The target is the MSP domain of human vesicle-associated membrane protein-associated protein A.

Target sequence: ILVLDPPTDLKFKGPFTDVVTTNLKLRNPSDRKVCFKVKTTAPRRYCVRPNSGIIDPGSTVTVSVMLQPFDYDPNEKSKHKFMVQTIFAPPNTSDMEAVWKEAKPDELMDSKLRCVFE

Starting nanobody, numbered sequentially along the chain: ELQLVESGGGLVQAGGSLTVSCAASGDISSLYAMGWSRQAPGKERELVAEIFFVGLAFYADTVKGRFTISRDNAKNTLYLQMNSLKPEDTAMYYCAAQEMEGFTQYQHWGQGTQVTVSG

Predicted complex (target, then binder):
Amino acid sequence: ILVLDPPTDLKFKGPFTDVVTTNLKLRNPSDRKVCFKVKTTAPRRYCVRPNSGIIDPGSTVTVSVMLQPFDYDPNEKSKHKFMVQTIFAPPNTSDMEAVWKEAKPDELMDSKLRCVFE
Amino acid sequence: ELQLVESGGGLVQAGGSLTVSCAASGDISSLYAMGWSRQAPGKERELVAEIFFVGLAFYADTVKGRFTISRDNAKNTLYLQMNSLKPEDTAMYYCAAQEMEGFTQYQHWGQGTQVTVSG
Repeated sequence: ILVLDPPTDLKFKGPFTDVVTTNLKLRNPSDRKVCFKVKTTAPRRYCVRPNSGIIDPGSTVTVSVMLQPFDYDPNEKSKHKFMVQTIFAPPNTSDMEAVWKEAKPDELMDSKLRCVFE
Repeated sequence: ELQLVESGGGLVQAGGSLTVSCAASGDISSLYAMGWSRQAPGKERELVAEIFFVGLAFYADTVKGRFTISRDNAKNTLYLQMNSLKPEDTAMYYCAAQEMEGFTQYQHWGQGTQVTVSG
């Protein structure tokens, strides 16, 4: 549903002795509102802001992904993954939680990204 | 379930200061994030401040420089210090929390405390 920039890899450039931030842009090319959630396999390693919301038609939201300091091993590839889960918002949506709770599997779209440490 | 109870709201003159507090029924040191949202009559709910588990804090542009979010993990309490208050800050202020375990949205909400700024 959304156009992601970057589309598949979230890259974090070292050194990793301090917080490293990368941006993920979510563009809604449709003529409908889109609800999104950002999920990760490693929540203790990332501060993500915003991590959910609604994107108006034609609009873009920038998600800040802030990787916390860690002992980097350049010989080990990251196992961390992110997912942007989306659903079209019904007209006059006032309760985003209800939208997610009532969503059918065929209404959900998932975009996956891997984390790359450089 | 984690319970959040806000307190410290009230009537204050424009230009004044007020601290609101949020007491949690459990350990807040293990939460992903905590935050303050506000809602005025006829307006959408607005997240005005949030603080992550590592202590990073963020503010809405409408309150930046005037509001300070903080927490005391030993007391399981979240605070919002509000300075240079304006009538536009009048709203119900809600405490909220995000769990660490695989979720990145706010799941727990308090009942709110009213802040009214006159003048």

All structures and effects on binding described here are computed predictions, not laboratory measurements.

Design 1 makes four edits to the starting nanobody: Phe52→Gln and Val54→Tyr in CDR2, and Thr104→Ser and Gln105→Trp in CDR3. Phe52 lies against target Cys47, Val48 and Arg49, Val54 against target Gln68, and Gln105 against target Lys37, while Thr104 only grazes the surface. This binder is predicted to bind far more weakly than the start, which remains the running best. No reliable pose emerges. Losing the Phe52 ring may contribute, but the four effects cannot be separated.

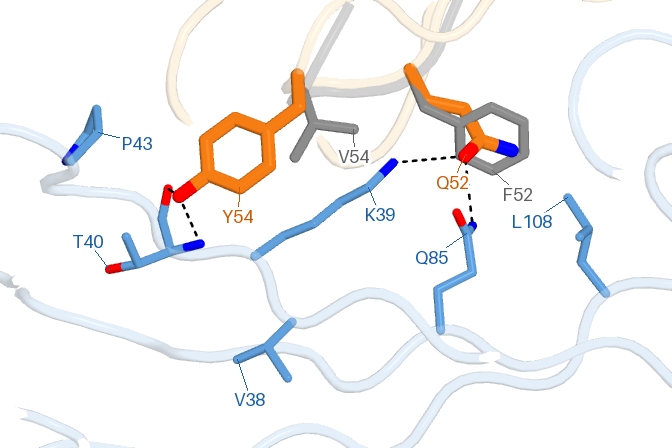
Val54→Tyr and Phe52→Gln near target Val38, Lys39, Thr40 and Pro43, with the old binder laid onto the new pose, old side chains gray, new ones orange and target residues blue. Here and below, any dashes link polar atoms that lie close in one sampled model; a bond that most other predictions lack is treated as absent in the text.

Design 2 pairs Leu56→Ile in CDR2 with Gly102→Tyr in CDR3. Leu56 brushes target Cys47 and Gln68, and Gly102 brushes target Lys39 and Pro43. Per the model, the pair probably lowers affinity, and it is dropped. The binder's placement becomes uncertain, so contacts cannot show which edit is responsible.

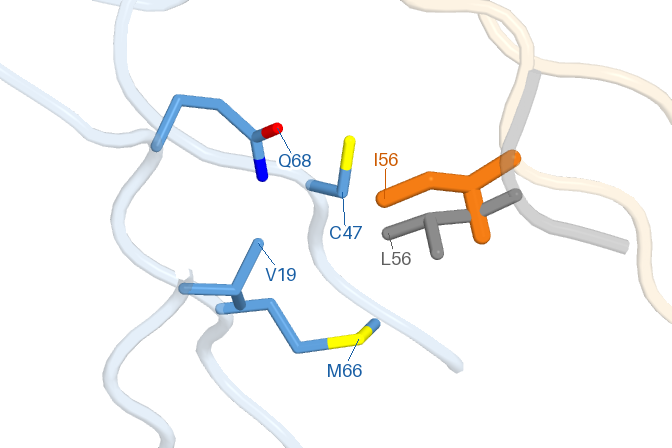
Leu56→Ile beside target Val19, Cys47, Met66 and Gln68.

Design 3 carries Phe58→Glu, replacing a CDR2 ring that rests on target Arg49 and Met66. It would seem that this leaves predicted affinity far lower, and Phe58 stays. The model finds no convincing pose. Although glutamate could in principle pair with arginine, this patch probably needs a broad nonpolar face to cover the methionine and the arginine's long side chain.

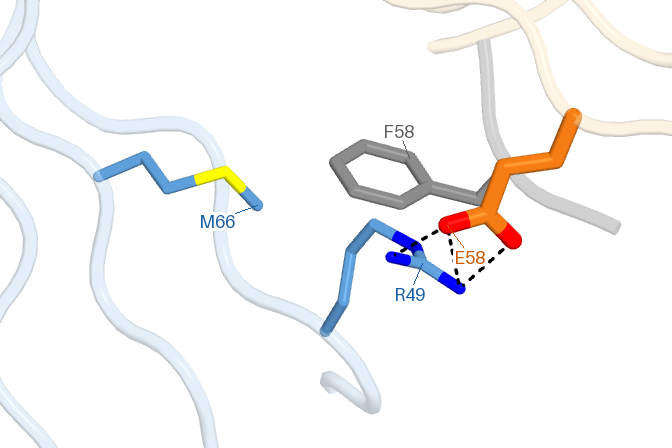
Phe58→Glu with target Arg49 and Met66.

Design 4 combines Phe53→His in CDR2 with Gln105→Gly. Phe53 leans on target Arg44, and Gln105 on target Lys37. Predicted target engagement improves, making this the running best. His53 keeps the packing and adds a hydrogen bond to the Arg44 backbone. Gly105 merely skims target Asn51 and Ser52, and binder Phe103 settles against target Thr40. Either the polar ring or the room freed in CDR3 could account for the gain.

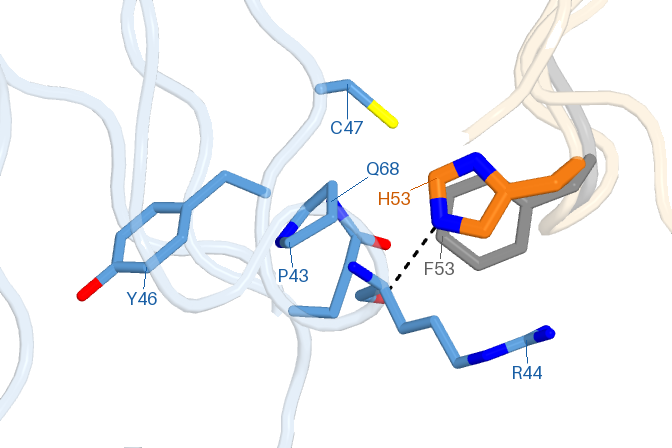
Phe53→His among target Pro43, Arg44, Tyr46 and Cys47.

Design 5 evaluates Tyr32→Asn in CDR1, where the tyrosine hydrogen-bonds to the backbone of target Tyr46 and Val48. This binder is expected to bind far more weakly than the running best, so Tyr32 is retained. The complex has no dependable pose. Asparagine can form hydrogen bonds, but it probably lacks the reach and bulk needed here.

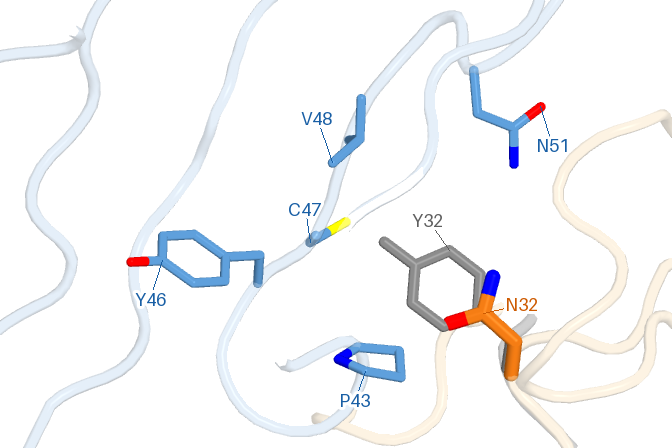
Tyr32→Asn facing target Tyr46, Cys47 and Val48.

Design 6 introduces Tyr32→Glu, Phe52→Val, His53→Glu and Gly105→Thr. Tyr32 and His53 bond to the target backbone, Phe52 covers target Cys47 and Arg49, and Gly105 lightly meets target Asn51 and Ser52. Per the model, the set probably lowers affinity sharply, and none of it is kept. No trustworthy pose remains, plausibly because three interface rings disappear at once.

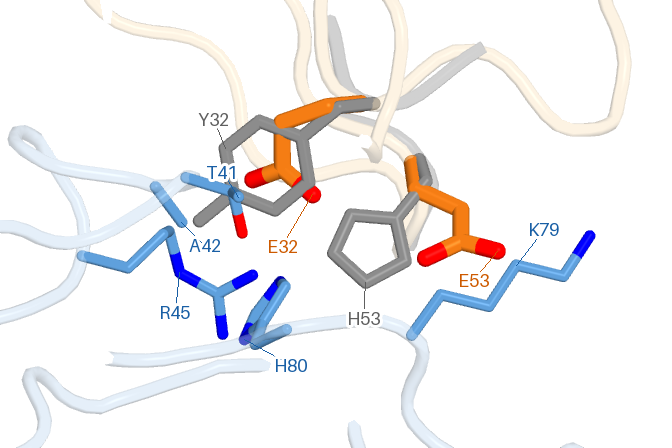
Tyr32→Glu and His53→Glu near target Thr41, Arg45, Lys79 and His80, with the old binder overlaid on the new pose.

Design 7 makes only Gly105→His, adding a ring where the binder skims target Asn51 and Ser52. Computed affinity appears to end up much lower, and glycine stays. His105 touches and hydrogen-bonds to target Glu97, and binder Leu56, Phe103 and Thr104 find new contacts. However, target Arg49 loses both its salt bridge to binder Glu50 and its packing with binder Phe52, while Phe103 leaves target Thr40. The added bulk seems to shift the interface at a cost the new contacts do not repay.

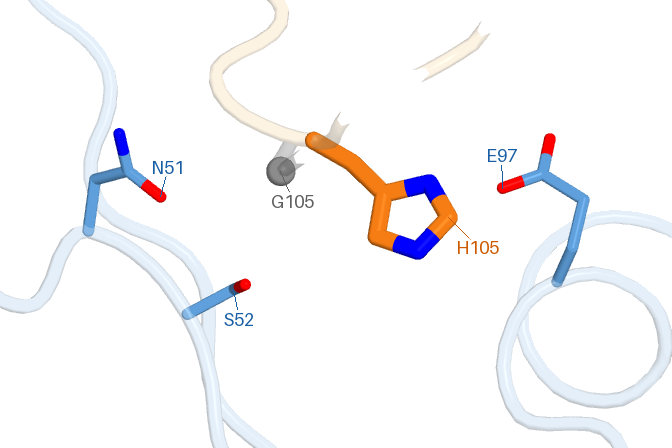
Gly105→His with target Asn51, Ser52 and Glu97.

Design 8 joins His53→Phe with Val54→Thr. His53 rests on target Arg44 and bonds to its backbone, and Val54 touches target Gln68. Modelled engagement is comparable to that of the running best, which is unchanged. Phe53 keeps only the packing, and the salt bridge from binder Glu50 to target Arg49 is lost. Binder Thr54 and Leu56 now reach target Cys47, and binder Phe52 reaches target Val48, so extra packing may offset the missing polar contacts.

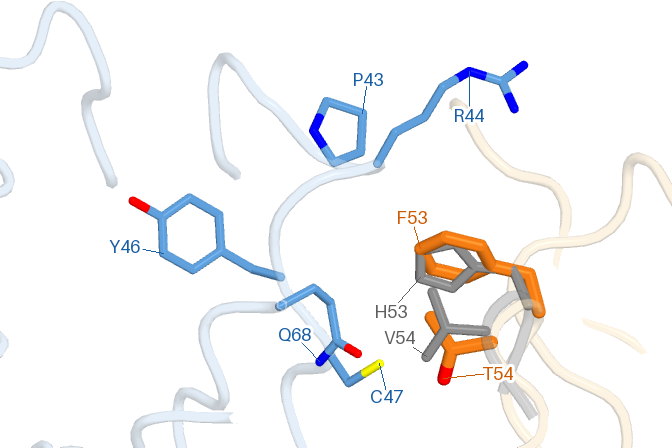
His53→Phe and Val54→Thr beside target Arg44, Cys47 and Gln68.

Design 9 evaluates Val54→Thr with Gly102→Tyr. Val54 sits against target Gln68, while Gly102 has no consistent partner. This binder is predicted to bind about as strongly as the running best and is not adopted. Thr54, similar in shape to valine but bearing a hydroxyl, hydrogen-bonds to Gln68 and joins binder Leu56 against target Cys47. Tyr102 finds no lasting contact, and binder Phe103 leaves target Thr40. Gains in CDR2 may cancel a loss in CDR3.

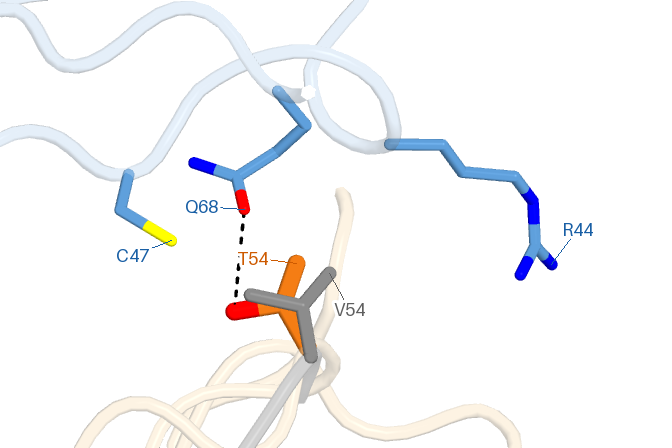
Val54→Thr with target Arg44, Cys47 and Gln68.

Design 10 couples Ala33→Lys in CDR1 with His53→Phe. Ala33 has no stable contact, whereas His53 holds target Arg44. Per the model, the pair probably makes little difference to affinity, and the running best stands. Lys33 just reaches target Asn51. Phe53 gives up the backbone bond but lies against target Arg44 and Cys47, and binder Phe52 and Leu56 gain packing. Again, nonpolar contact may be compensating for a hydrogen bond.

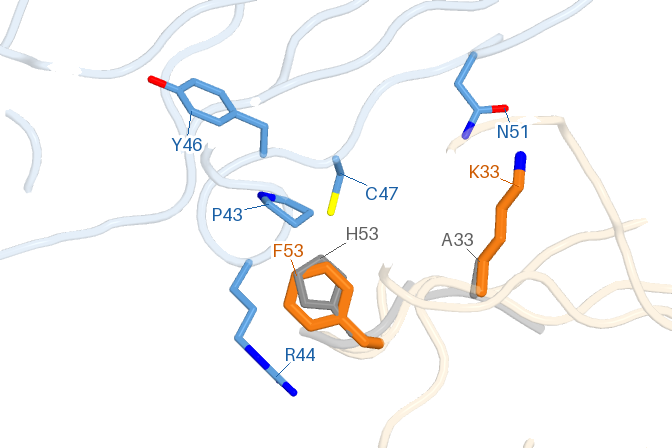
His53→Phe and Ala33→Lys near target Arg44, Cys47 and Asn51.

Design 11 shortens a CDR3 side chain with Gln107→Asn. The glutamine makes only glancing contact with target Glu97. It would seem that this leaves predicted affinity higher, and Asn107 joins His53 and Gly105 in the running best. Asn107 has no persistent contact with the target, so its contacts do not explain the improvement.

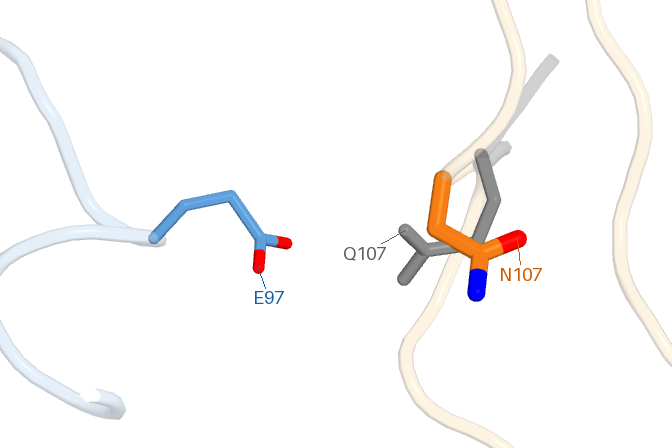
Gln107→Asn with target Glu97.

Design 12 applies His53→Met and Phe58→Glu. In the running best, His53 now bonds to the backbone of both target Pro43 and Arg44, and Phe58 covers target Arg49 and Met66. Predicted engagement is greatly reduced, and both edits are discarded. The binder cannot be placed with confidence. Phe58→Glu alone behaves similarly in design 3, so this says little about methionine.

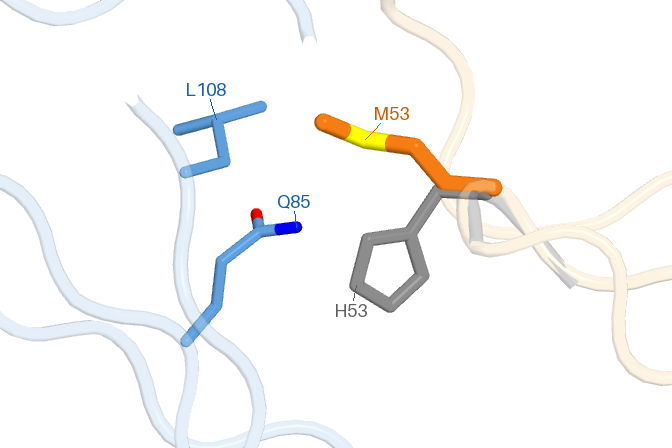
His53→Met near target Gln85 and Leu108, with the old binder superimposed on the new pose.

Design 13 evaluates Gly102→Tyr by itself, at a position that grazes target Lys39. This binder is predicted to bind more weakly than the running best and is set aside. Tyr102 gains no steady partner. Binder Tyr32 picks up target Pro43, but binder Phe103 loses target Asn51. In this setting, the large side chain may disturb the loop without adding a contact of its own.

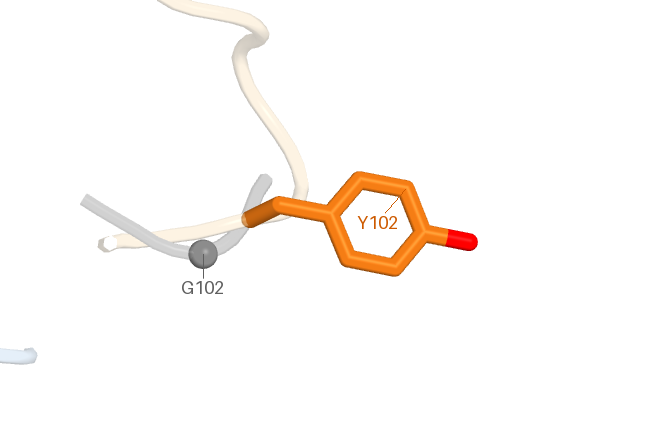
Gly102→Tyr, with no target residue close enough to be drawn.

Design 14 makes His53→Tyr, enlarging the ring that bonds to the backbone of target Pro43 and Arg44. Per the model, this probably lowers affinity, so histidine stays. Tyr53 keeps the packing and the bond at Arg44 but not the bond to Pro43, and binder Val54 loses target Gln68. The longer side chain may nudge CDR2 out of position.

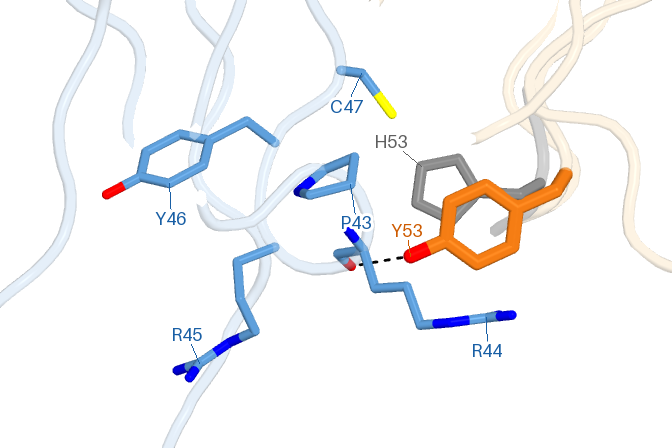
His53→Tyr among target Pro43, Arg44, Arg45 and Tyr46.

Design 15 brings together Ala57→Thr in CDR2 and Glu99→Asp, Glu101→Asp and Gly102→His in CDR3. The first three have no regular target contact, and Gly102 brushes target Lys39. Computed affinity seems to come out lower, and the set is dropped. Binder His102 and Thr104 both hydrogen-bond to target Glu97, and some packing is gained. Yet bonds disappear from binder Tyr32, His53 and Gln98 to target Tyr46, Arg44 and Asn51, respectively. That looks like a poor exchange, though no single edit can be blamed.

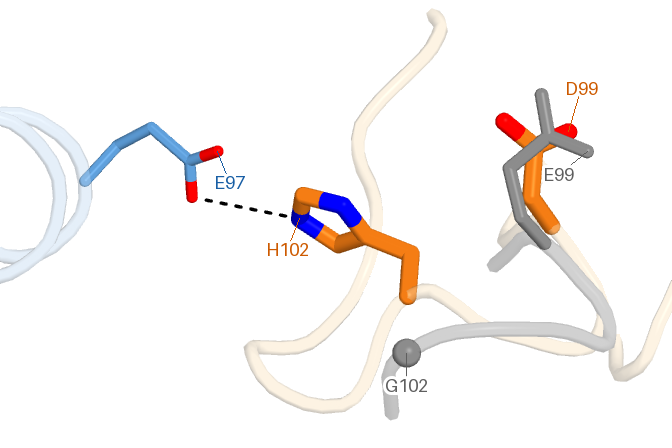
Gly102→His and Glu99→Asp with target Glu97.

Design 16 adds a hydroxyl through Phe103→Tyr. This CDR3 ring lies across target Val38, Lys39, Thr40, Pro43 and Asn51. Modelled engagement is reduced relative to the running best, which stands. Tyr103 trades Pro43 for target Lys37, bonds to the Thr40 backbone and uses its own backbone to bond to target Ser52. Binder Leu56 and Glu101 gain packing, but His53 loses its bond to target Arg44. Accommodating the hydroxyl here may strain the fit elsewhere.

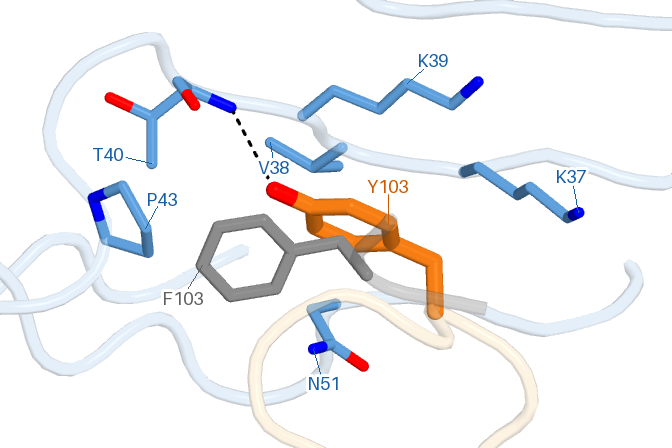
Phe103→Tyr along target Lys37, Val38, Lys39 and Thr40.

Design 17 evaluates His53→Met with Met100→Ile in CDR3. Both old residues engage target Pro43 and Arg44, His53 through backbone bonds and Met100 through packing. This binder is expected to bind far more weakly than the running best and is not kept. Ile100 preserves the packing, but Met53 scarcely meets Arg44, and binder Phe103 loses target Asn51. Losing both the ring and its bonds at position 53 is a plausible cause, although the branched isoleucine may also contribute.

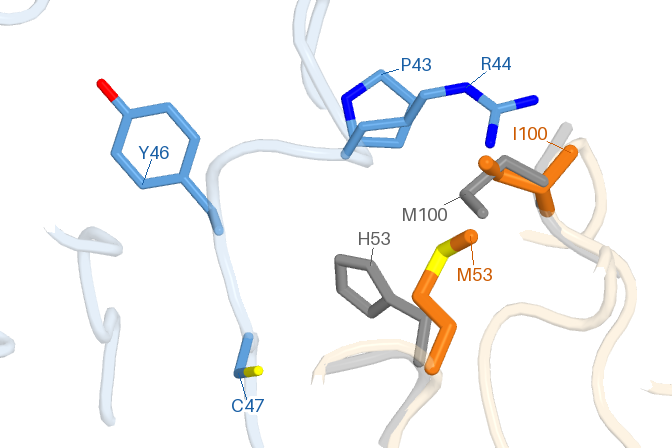
Met100→Ile and His53→Met beside target Pro43, Arg44, Tyr46 and Cys47.

Design 18 makes Tyr32→Leu, placing an aliphatic side chain where tyrosine bonds to the backbone of target Tyr46 and Val48. Per the model, affinity probably falls steeply, and Tyr32 stays. No credible pose is found. Since neither polar asparagine nor nonpolar leucine substitutes, the site likely needs a hydroxyl held at the end of a rigid ring.

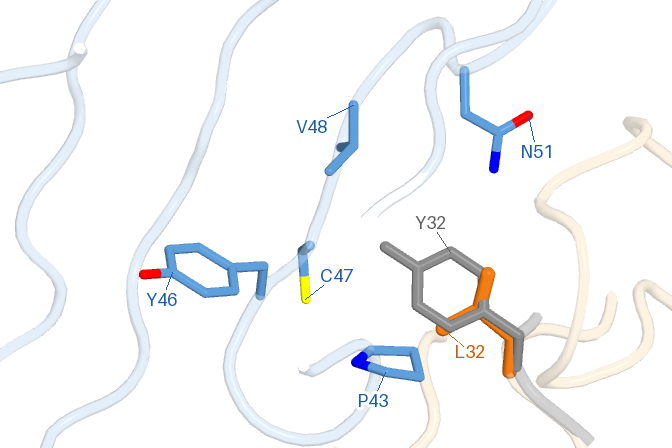
Tyr32→Leu facing target Pro43, Tyr46 and Val48.

Design 19 combines Ala33→Lys, Val54→Thr, Gly102→Tyr and Phe103→Tyr. Ala33 has no steady partner, Val54 touches target Gln68, Gly102 grazes target Lys39, and Phe103 spans target Val38 to Thr40, Pro43 and Asn51. It would seem that the combination leaves predicted affinity higher, and all four edits enter the running best. Thr54 meets target Cys47 and bonds to Gln68, while Tyr102 now bonds to target Glu97. Tyr103 lies along target Lys37 to Lys39, with its backbone bonded to target Ser52. Binder Leu56 gains target Cys47 and Met66, binder Thr104 gains target Trp100, and Lys33 has no lasting contact. Each tyrosine edit is unfavorable alone, so the benefit appears to depend on the combination, perhaps through a different seating of CDR3.

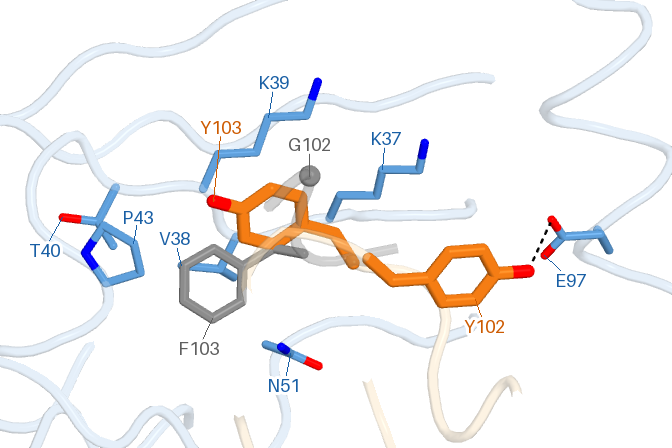
Phe103→Tyr and Gly102→Tyr with target Lys37, Val38, Lys39 and Glu97.

Design 19 is the best overall, with a confidently modelled interface and far stronger predicted binding than the start. It carries Ala33→Lys, Phe53→His, Val54→Thr, Gly102→Tyr, Phe103→Tyr, Gln105→Gly and Gln107→Asn.

Final sequence: ELQLVESGGGLVQAGGSLTVSCAASGDISSLYKMGWSRQAPGKERELVAEIFHTGLAFYADTVKGRFTISRDNAKNTLYLQMNSLKPEDTAMYYCAAQEMEYYTGYNHWGQGTQVTVSG

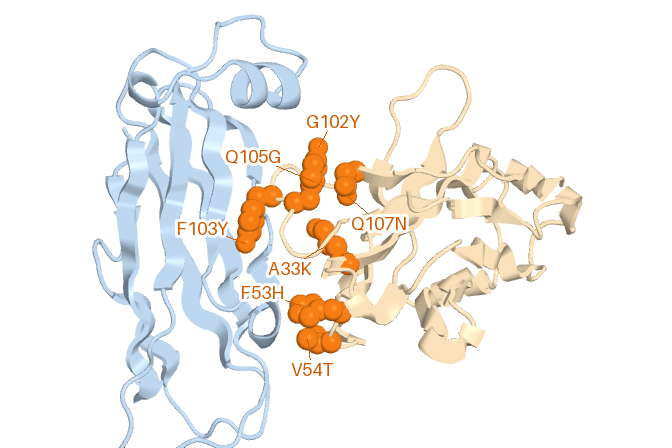
The whole final complex, with the target pale blue, the binder pale orange and side chains that differ from the start as orange spheres.

The predictions favor a binder that hydrogen-bonds to the target backbone between Pro43 and Val48 and covers the neighboring side chains with rings. In CDR1, this means tyrosine at position 32. In CDR2, it means Phe52 and Phe58 over target Cys47, Arg49 and Met66, supported by Leu56. Binder position 53 suits a compact ring against target Arg44: histidine supplies backbone bonds, and phenylalanine is comparable when accompanied by other edits. Binder Thr54 offers a small polar partner to target Gln68. Binder Glu50 pairs with target Arg49, although one design loses that bridge at no net predicted cost.

In CDR3, the favored arrangement has Met100 against target Pro43 and Arg44, an aromatic ring at 103 along target Lys37 to Lys39, and Thr104 against target Trp100. Glycine is preferred at 105, as is asparagine at 107 for reasons the contacts leave open. Tyrosines at 102 and 103 are favored only together, in the company of Lys33 and Thr54.

The predictions argue against shorter side chains at binder position 32, glutamate at 58, tyrosine and possibly methionine at 53, and the bulk of histidine at 105. They also disfavor new CDR3 hydrogen bonds that come at the expense of contacts with the target stretch from Pro43 to Arg49.